# Design review: an antibody Fv against a PilZ domain-containing protein

The surface that the binder covered on this PilZ domain-containing protein combined strands bearing exposed leucines, several arginines and an acidic loop. The starting heavy chain lay mainly over the strands, while the light chain reached the acidic loop and the C-terminus. All structures and binding effects here were computed and would need confirming by experiment.

Target: METVDEALNAKLIACWQAALNTDDPEESQRWVEMAEWLSHRGDIPMPPPEPATSRRRVSDERRRFPRVPVRSPALLALEGRVLRGETLNLSRTGACFMFTDQNDLGEGETGSFTVQGWLEDRPALVLAVEPGMLRLRFADR

Starting design: VH: QVQLVQSGAEVKKPGASVKVSCKAFGYNFKTSFIHWVRQAPGQGLEWVGWIIGGSGLTNYAQKFQGRVTMTRDTSISTAYMELSRLRSDDTAVYYCARFDHDFDVLDIWGQGTMVTVSS VL: DIQMTQSPSSVSASVGDRVTIACRASESIYNDLNWYQQRPGKAPQLLIYAASNLHSGVPSRFSGSGSGTDFTLTINSLQPEDFATYYCQQDYKLPYTFGGGTKLEIK

A model of the two together, with the target as the first chain:
């Protein structure tokens, strides 16, 4: 027997999946707003936003796929090594990934990114490296 | 100042190869895609492929698969495109262009390199 | 591959005129459509990205509209420097593909 909290959480995850799988930024945003509504109604805590970066935010001037606050186990497989950690968020074009295994990862490396339950073996470029965190751009588009 | 500077014009015979260079200035070459686009005389634009500056990962249009090789030298921020087994219909201006991650566009273009293939 | 069809292939116009150029994609590309200007002997220059957004430094007389499969570039009050060839380009799927171009000439 599934509890109400489990049913609402499943609907929340389905909204995030729909937001990530559409090519229409406005539809993606509507799915994110539905997820926020479900979270409020079900008293399901939303993960905190990613930390501010030193780079100027320019999301208002580009195609606007929202970041979905997926917190899932993830790995980045690079040539000869694997970084393990969890996501802070995902979007159609990128991810923010927290890790503890490595402190000298270089910008411009590419690898295969896997997020448990969300995506598998997706090519990704390391755009930025911060303490314990990196920002990825998916390289299959 | 952000710019891309390409190597000079080339004249080749059919069956030869050509290697065009594209040197980047004023931005982080390693996190950038460099796209290659060509334009035959009097014709439109045709995408050849891209290379990632840091890792060297490439993606080629199917039409060029097996004839094009893209490489780079990160120490001098330079991308290369080599096209082999040249034929007369490869005569074109070859452009490199930077992909801007913030806007998802090709925002900075090199000046172009004329490659002429003739007997 | 996504085919991009531009019309017309050429336009004759005078300084001060309003010109529209059409671009049609063979399948929906949502708003993943860019416009470029190419002056004779020069590299293409980005004008408009994501269907309707002006690139930095592009004069406001240029505008883009459309979504899905049908797109339009509009130039209000043509200036002498606007006589060039214009290309649409989709960046929805690889390979990126371009329209055949529209040459804008002095009447």
């Amino acid at each position: 027997m599934e509890t109400v909290d489990e049913a609402l959480n499943a609907k929340l995850i389905a909204c995030w999946q729909a937001a990530l799988n559409t090519d229409d930024p406005e539809e993606s945003q509507r799915w994110v707003e539905m997820a926020e509504w479900l979270s409020h109604r079900g008293d399901i805590p939303m993960p905190p936003p990613e930390p501010a970066t030193s780079r100027r935010r320019v999301s208002d001037e580009r195609r606007r796929f929202p970041r979905v606050p997926v917190r899932s186990p993830a790995l980045l497989a690079l040539e000869g090594r694997v970084l393990r950690g969890e996501t802070l968020n995902l979007s159609r074009t990128g991810a923010c990934f927290m890790f503890t295994d490595q402190n000298d990862l270089g910008e411009g490396e590419t690898g295969s990114f896997t997020v448990q339950g969300w995506l598998e073996d997706r090519p990704a470029l390391v755009l930025a490296v911060e303490p314990g965190m990196l920002r990825l751009r998916f390289a299959d588009r | 100042q952000v710019q891309l500077v390409q190597s000079g014009a080339e004249v080749k015979k059919p069956g030869a190869s050509v290697k065009v260079s594209c040197k980047a200035f004023g931005y982080n070459f390693k996190t950038s895609f460099i796209h290659w686009v060509r334009q035959a005389p009097g014709q439109g634009l045709e995408w050849v492929g891209w290379i990632i500056g840091g890792s060297g990962l490439t993606n080629y249009a199917q039409k060029f698969q097996g004839r094009v090789t893209m490489t780079r030298d990160t120490s001098i921020s330079t991308a290369y495109m080599e096209l082999s087994r040249l034929r007369s219909d490869d005569t074109a201006v070859y452009y490199c262009a930077r992909f801007d991650h913030d806007f998802d566009v090709l925002d900075i273009w090199g000046q172009g390199t004329m490659v002429t293939v003739s007997s | 591959d996504i085919q991009m069809t531009q019309s017309p292939s050429s336009v004759s116009a005078s300084v001060g005129d309003r010109v529209t150029i059409a671009c049609r994609a063979s399948e929906s590309i949502y708003n993943d459509l860019n416009w470029y200007q190419q002056r004779p002997g020069k590299a293409p220059q980005l004008l408009i990205y994501a269907a309707s957004n002006l690139h930095s430094g592009v004069p406001s007389r240029f505008s883009g509209s459309g979504s899905g499969t049908d797109f339009t570039l509009t130039i209000n009050s043509l200036q002498p420097e606007d006589f060039a060839t214009y290309y649409c380009q989709q960046d929805y799927k690889l390979p990126y593909t371009f329209g055949g171009g529209t040459k804008l000439e002095i009447k």

Numbering runs sequentially along each chain, without an antibody scheme. Each round was built on and compared with the reference, the best design up to that point.

## 1. Light Tyr92

Light tyrosine 92, which lay against target Asp23 and hydrogen-bonded to it, was mutated to threonine. Modelled in complex, the variant seemed no different as a binder. Threonine only grazed target Arg141, suggesting that the tyrosine's contacts were dispensable. The starting design remained the reference.

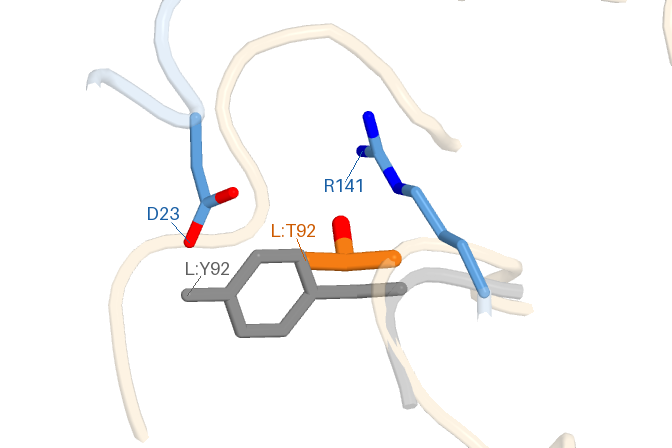
Light tyrosine 92 (gray) to threonine (orange), with target Asp23 and Arg141 in blue. Throughout, dashed lines are the polar contacts of just the one model drawn; the text follows the consensus of the predictions, so the two can differ.

## 2. Light Ala50

This round looked at light alanine 50 to phenylalanine, at a position with no steady target contact. The prediction was essentially unchanged binding. The ring reached target Pro25, but this extra contact apparently added little, and the mutation was dropped.

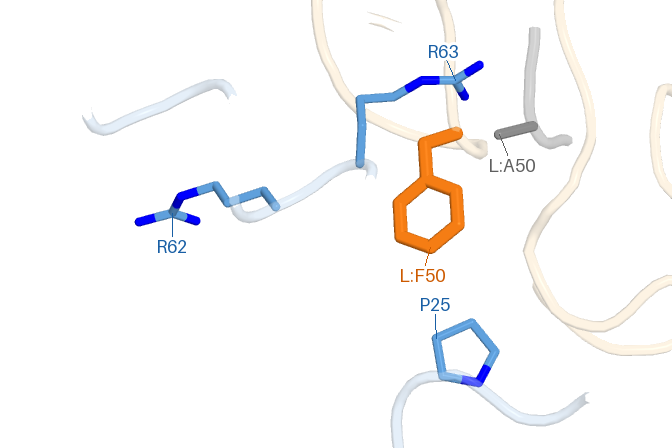
Light alanine 50 to phenylalanine, with target Pro25, Arg62 and Arg63.

## 3. Light Leu94

Light leucine 94, resting against target Arg141, was mutated to proline. The computed effect was to leave binding about as it was. Proline made no lasting contact, while light Tyr96 gained a hydrogen bond to the backbone of target Arg141, perhaps compensating. Leucine stayed.

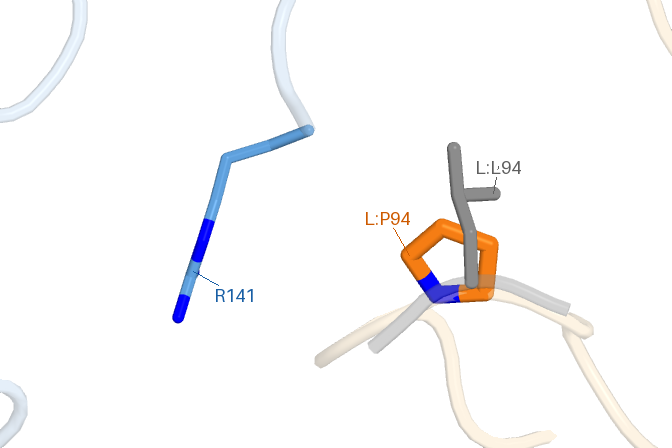
Light leucine 94 to proline, with target Arg141.

## 4. Light Tyr92

Light tyrosine 92 to serine again replaced the ring that touched and hydrogen-bonded to target Asp23. Following the mutation, the modelled complex was about equally stable. Serine brushed target Arg141, and salt bridges appeared from heavy Asp102 to target Arg57 and from light Asp91 to target Arg64. The ring again seemed unnecessary, though the reference stood.

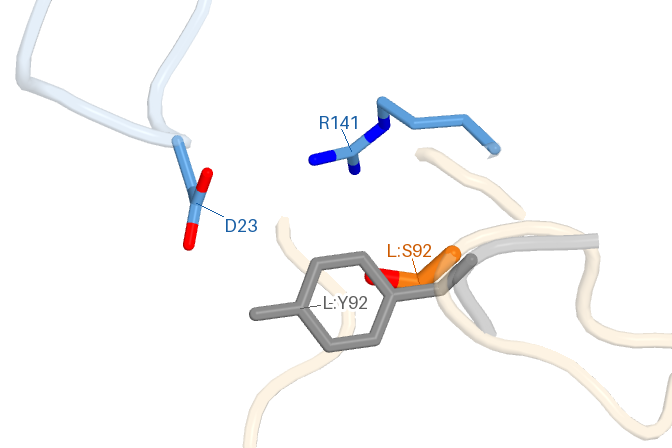
Light tyrosine 92 to serine, with target Asp23 and Arg141.

## 5. Light Tyr30

Light tyrosine 30, which lay across target Asp23 and Asp24, was mutated to lysine. The modelled variant seemed a far weaker binder and was discarded. It could not be placed reliably on the target, so no new contacts explained the result. Possibly a flexible positive side chain could not replace the ring's broad packing, even beside acidic residues.

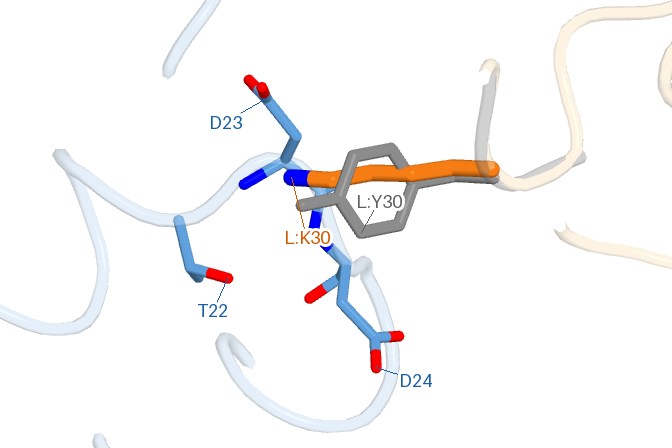
Light tyrosine 30 to lysine, laid onto the reference pose, with target Thr22, Asp23 and Asp24.

## 6. Heavy Thr31 and Asp104

Heavy threonine 31 to valine was paired with heavy aspartate 104 to glutamate. The threonine had touched target Glu107 and Leu127, and the aspartate had formed a salt bridge with target Arg137. The prediction was enhanced binding, and both mutations entered the reference.

Valine kept the same neighbours. Glutamate held target Arg137 and added a salt bridge and a backbone hydrogen bond to target Arg64. The backbone of heavy His101 bonded to target Arg137, while heavy Ile52 left target Leu125. Glutamate's reach or valine's nonpolar surface may have helped, but neither was tested alone.

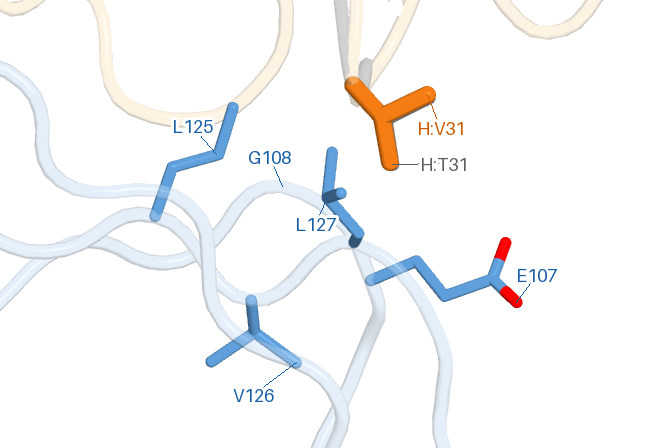
Heavy threonine 31 to valine, with target Glu107, Leu125 and Leu127.

## 7. Heavy Phe103, light Asp32 and Tyr92

The mutations were heavy phenylalanine 103 to leucine, light aspartate 32 to asparagine and light tyrosine 92 to threonine. In the reference, the phenylalanine touched target Ser59, the aspartate paired with target Arg64 and Arg141, and the tyrosine bonded to target Asp23 and Arg141. Their computed effect was to strengthen binding, and all were carried forward.

Leucine and threonine made only glancing contacts. Asparagine hydrogen-bonded to both arginines and to the backbone of target Asp23. Heavy Ile52 regained target Leu125 and light Asn31 met target Pro25, although heavy Glu104 lost its bridge to target Arg64. An amide both donates and accepts hydrogen bonds, which may have suited this spot, but its contribution was not isolated.

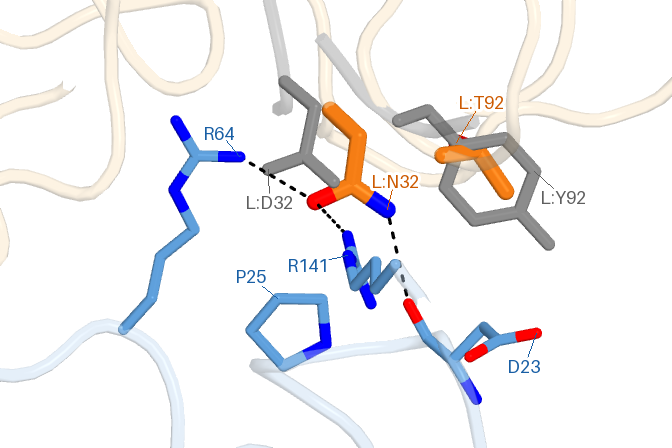
Light aspartate 32 to asparagine and tyrosine 92 to threonine, with target Asp23, Pro25, Arg64 and Arg141.

## 8. Light Tyr30 and Asn32

Light tyrosine 30 to arginine came with light asparagine 32 to tyrosine. The old tyrosine had covered target Asp23 and Asp24, and the asparagine had linked target Asp23, Arg64 and Arg141. Afterwards, the predicted complex was far less stable, and neither mutation was kept.

Light Arg30 paired with target Asp24 but sat near the target's own Arg30. Light Tyr32 lay against target Pro25, Arg64 and Phe65 without the amide's hydrogen bonds. Charge repulsion and lost bonds may both have contributed.

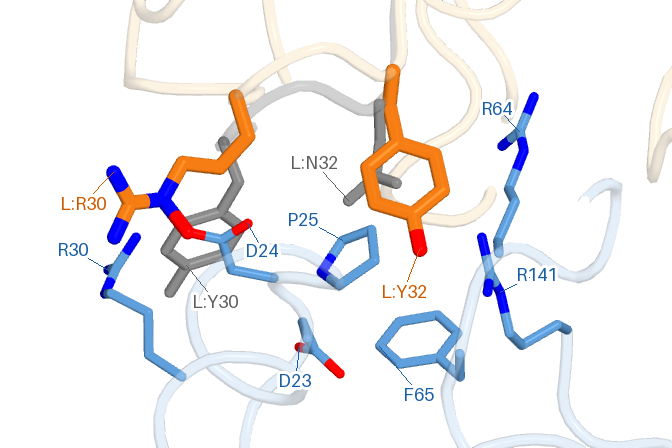
Light tyrosine 30 to arginine and asparagine 32 to tyrosine, with target Asp24, Pro25, Arg30, Arg64 and Phe65.

## 9. Light Tyr30

Light tyrosine 30 to arginine was then made alone, replacing the ring over target Asp23 and Asp24. In the model, this variant seemed a weaker binder, so tyrosine stayed. Arginine touched target Asp24 and formed a salt bridge with target Glu27, but left target Asp23. Light Asn31 lost target Pro25, and light Asn32 lost its bond to target Arg141. The new charge pair apparently did not repay these losses.

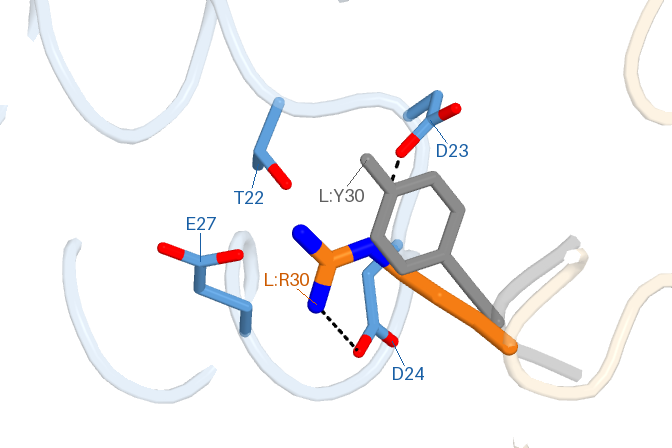
Light tyrosine 30 to arginine, with target Thr22, Asp23, Asp24 and Glu27.

## 10. Light Asp91

This round examined light aspartate 91 to serine. The aspartate had made a salt bridge with target Arg64 and a backbone hydrogen bond to target Arg141. The prediction was greatly enhanced binding, and the variant became the reference.

Serine scarcely touched either arginine. However, heavy Glu104 regained its bridge to target Arg64, and heavy Asp100 and Asp102 paired with target Arg62, although some heavy-chain contacts with target Arg137 and Arg64 lapsed. The light-chain aspartate may have competed for target Arg64, keeping the acidic heavy CDR3 from a better arrangement.

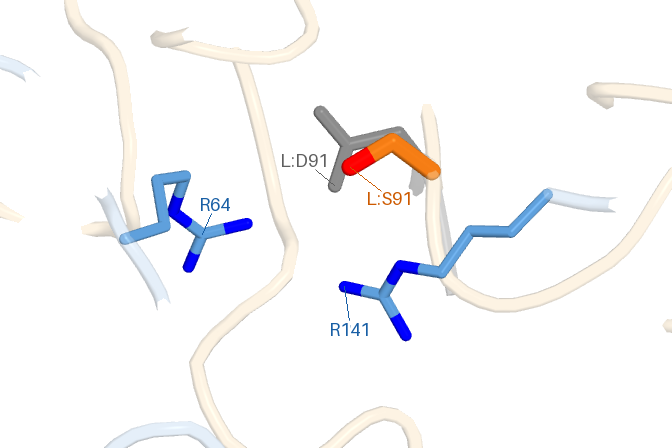
Light aspartate 91 to serine, with target Arg64 and Arg141.

## 11. Heavy Val31 and Leu103, light Tyr30

Heavy valine 31 to lysine, heavy leucine 103 to tryptophan and light tyrosine 30 to asparagine were combined. On the target, valine had touched Glu107 and Leu127, leucine Arg62, and tyrosine Asp23 and Asp24. The computed effect was to weaken binding greatly, and none was retained.

Lysine formed a salt bridge with target Glu107 and tryptophan met target Arg64, while asparagine kept only target Asp24. Light Asn32 lost its bond to target Arg141. Removing the tyrosine was a plausible cause, given rounds 5 and 9, but the other mutations could not be cleared.

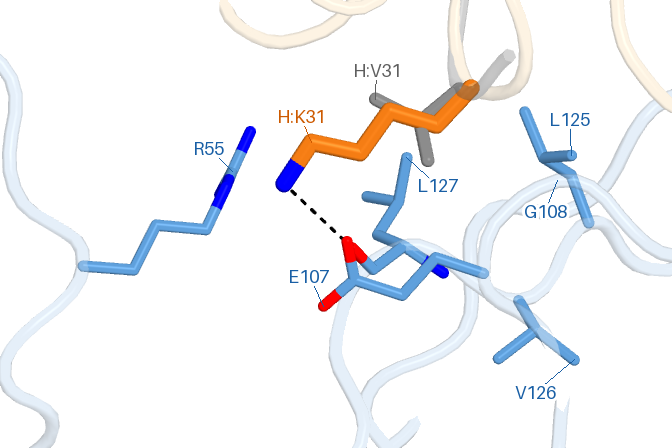
Heavy valine 31 to lysine, with target Arg55, Glu107 and Leu127.

## 12. Heavy Ser55 and Phe99

Heavy serine 55 to threonine accompanied heavy phenylalanine 99 to aspartate. Serine had nestled against target Glu109 and Thr110, hydrogen-bonding to the latter and, backbone to backbone, to target Gly108. Phenylalanine had skimmed target Arg137. Following these mutations, the computed complex was far less stable, and the reference stood.

No trustworthy binding arrangement emerged, leaving the cause open. Threonine's branch might have crowded the strand, or aspartate might have put a charge where the antibody needed nonpolar bulk.

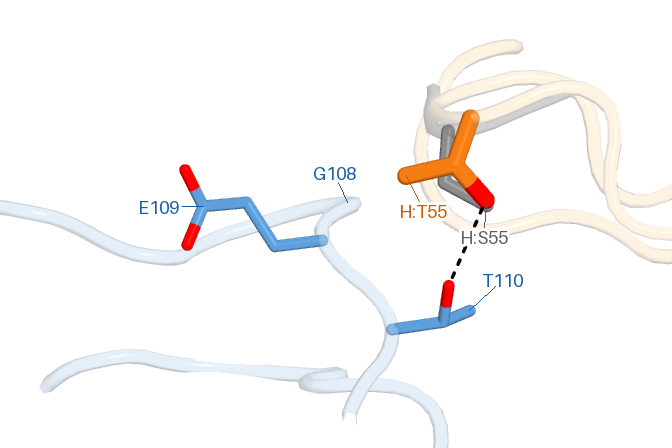
Heavy serine 55 to threonine, with target Gly108, Glu109 and Thr110.

## 13. Heavy Phe99

Heavy phenylalanine 99, in faint contact with target Arg137, was mutated to tryptophan. The modelled variant seemed to bind about as well and was not adopted. Tryptophan's contact was similarly faint, while heavy Phe33 left target Arg137 and light Leu94 left target Arg141. The position apparently tolerated a larger ring without profiting from it.

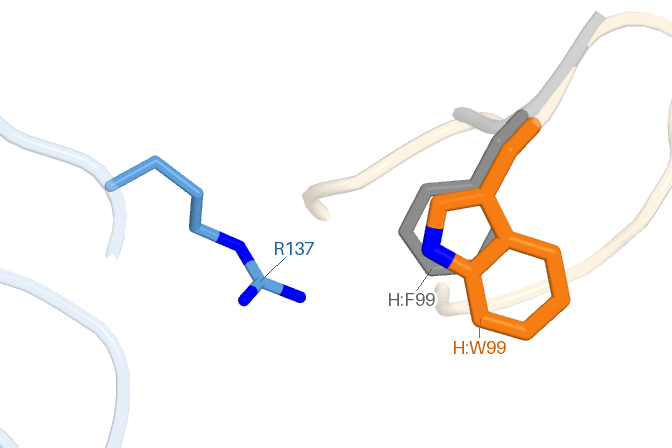
Heavy phenylalanine 99 to tryptophan, with target Arg137.

## 14. Heavy Ile52 and light Ser91

Next came heavy isoleucine 52 to aspartate with light serine 91 to aspartate. Isoleucine had rested on target Thr110 and Leu125, and serine had grazed target Arg64 and Arg141. The prediction was sharply reduced binding, and both were dropped.

The binder shifted, with heavy Asp52 bridging to target Arg137 and light Asp91 to target Arg64. Heavy Val31, Phe33 and Trp50 lost target Glu107, Leu125 and Ala139, respectively. Reversing round 10 probably hurt, and a charge on the nonpolar patch may have added to the cost.

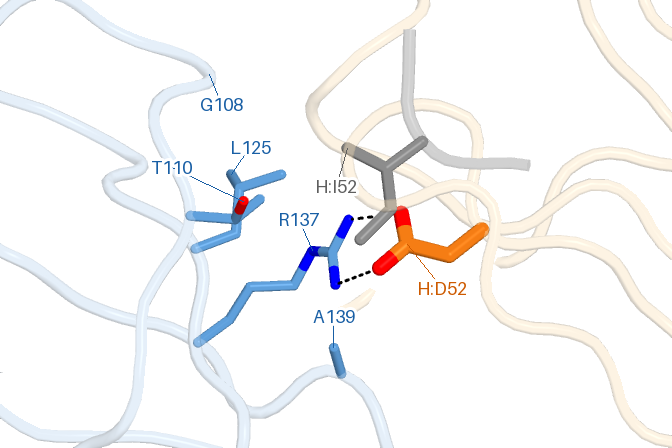
Heavy isoleucine 52 to aspartate, with target Thr110, Leu125, Arg137 and Ala139.

## 15. Heavy Phe99 and Asp100

Heavy phenylalanine 99 to leucine was joined by heavy aspartate 100 to phenylalanine. The old ring had brushed target Arg137, and the aspartate had paired with target Arg62. The predicted effect was to weaken binding greatly, so the reference was kept.

Leucine remained marginal, and the new phenylalanine found no steady partner. Heavy Asp102 and Glu104 also lost their bridges to target Arg62 and Arg64. Disruption of this charged network was a likely cause, though the mutations were not separated.

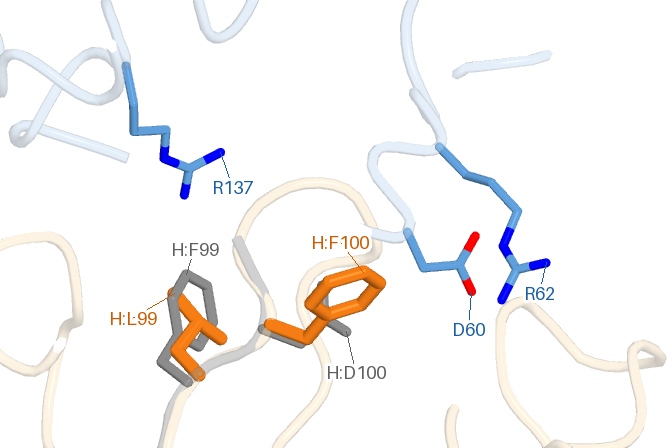
Heavy phenylalanine 99 to leucine and aspartate 100 to phenylalanine, with target Asp60, Arg62 and Arg137.

## 16. Light Tyr30 and Asn32

Light tyrosine 30 to arginine was paired with light asparagine 32 to aspartate. Tyrosine had covered target Asp23 and Asp24, while asparagine had bonded to target Arg64, Arg141 and the Asp23 backbone. With these mutations, the modelled complex was far less stable, and neither was kept.

Arginine touched both target aspartates and bonded to the Asp23 backbone, but approached the positive target Arg141. Light Asp32 bridged to target Arg64 and Arg141, while heavy Trp50 and Leu57 lost their packing. Arginine probably hurt, as in round 9; the aspartate's share was unclear.

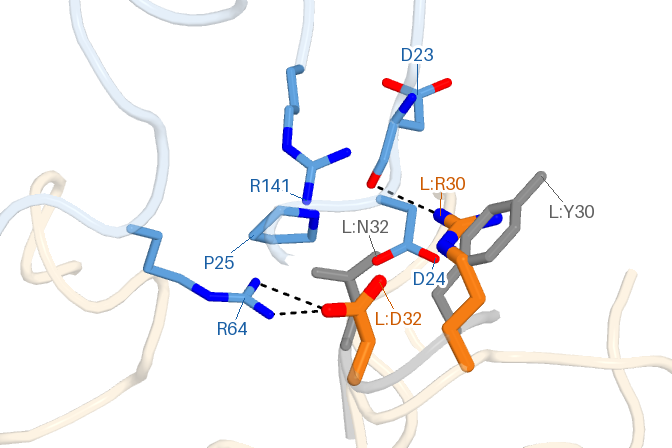
Light tyrosine 30 to arginine and asparagine 32 to aspartate, with target Asp23, Asp24, Arg64 and Arg141.

## The final design and the target's preferences

The best design was that of round 10, predicted to bind far better than the start, with a confidently modelled interface. It carried heavy Val31, Leu103 and Glu104 and light Asn32, Ser91 and Thr92.

Final design: VH: QVQLVQSGAEVKKPGASVKVSCKAFGYNFKVSFIHWVRQAPGQGLEWVGWIIGGSGLTNYAQKFQGRVTMTRDTSISTAYMELSRLRSDDTAVYYCARFDHDLEVLDIWGQGTMVTVSS VL: DIQMTQSPSSVSASVGDRVTIACRASESIYNNLNWYQQRPGKAPQLLIYAASNLHSGVPSRFSGSGSGTDFTLTINSLQPEDFATYYCQQSTKLPYTFGGGTKLEIK

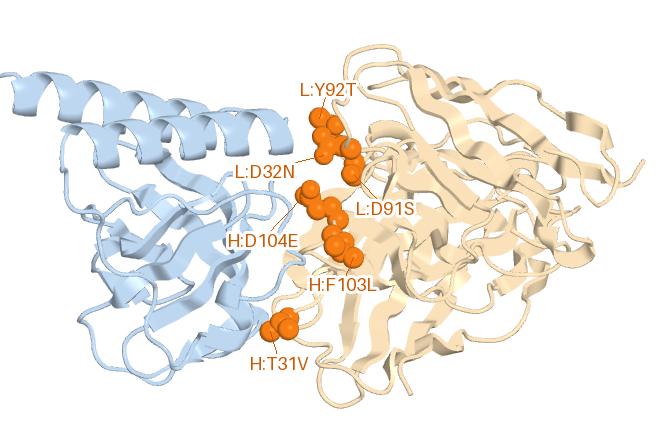
The final complex, with the target pale blue, the binder pale orange and side chains that differ from the start as orange spheres.

Over target Thr110, Leu125, Leu127 and Ala139, the predictions favored a largely nonpolar cover from heavy Val31, Phe33, Trp50, Ile52 and Leu57, with small heavy Ser55 bonded to the strand. For target Arg62, Arg64, Arg137 and Arg141, they favored acids at heavy 100, 102 and 104, beside a small neutral residue at light 91. At target Asp23 and Asp24, they favored tyrosine at light 30 and, less certainly, an amide at light 32. Light 50, 92 and 94 tolerated the substitutions tried, as heavy 99 did another aromatic ring.

The predictions argued against a positive residue at light 30 or aspartate at light 91. From combined mutations only, they also cautioned against acids at heavy 52 or 99 and against removing the acid at heavy 100. A new salt bridge was by itself a poor guide to predicted binding, often coming at the expense of neighbouring contacts.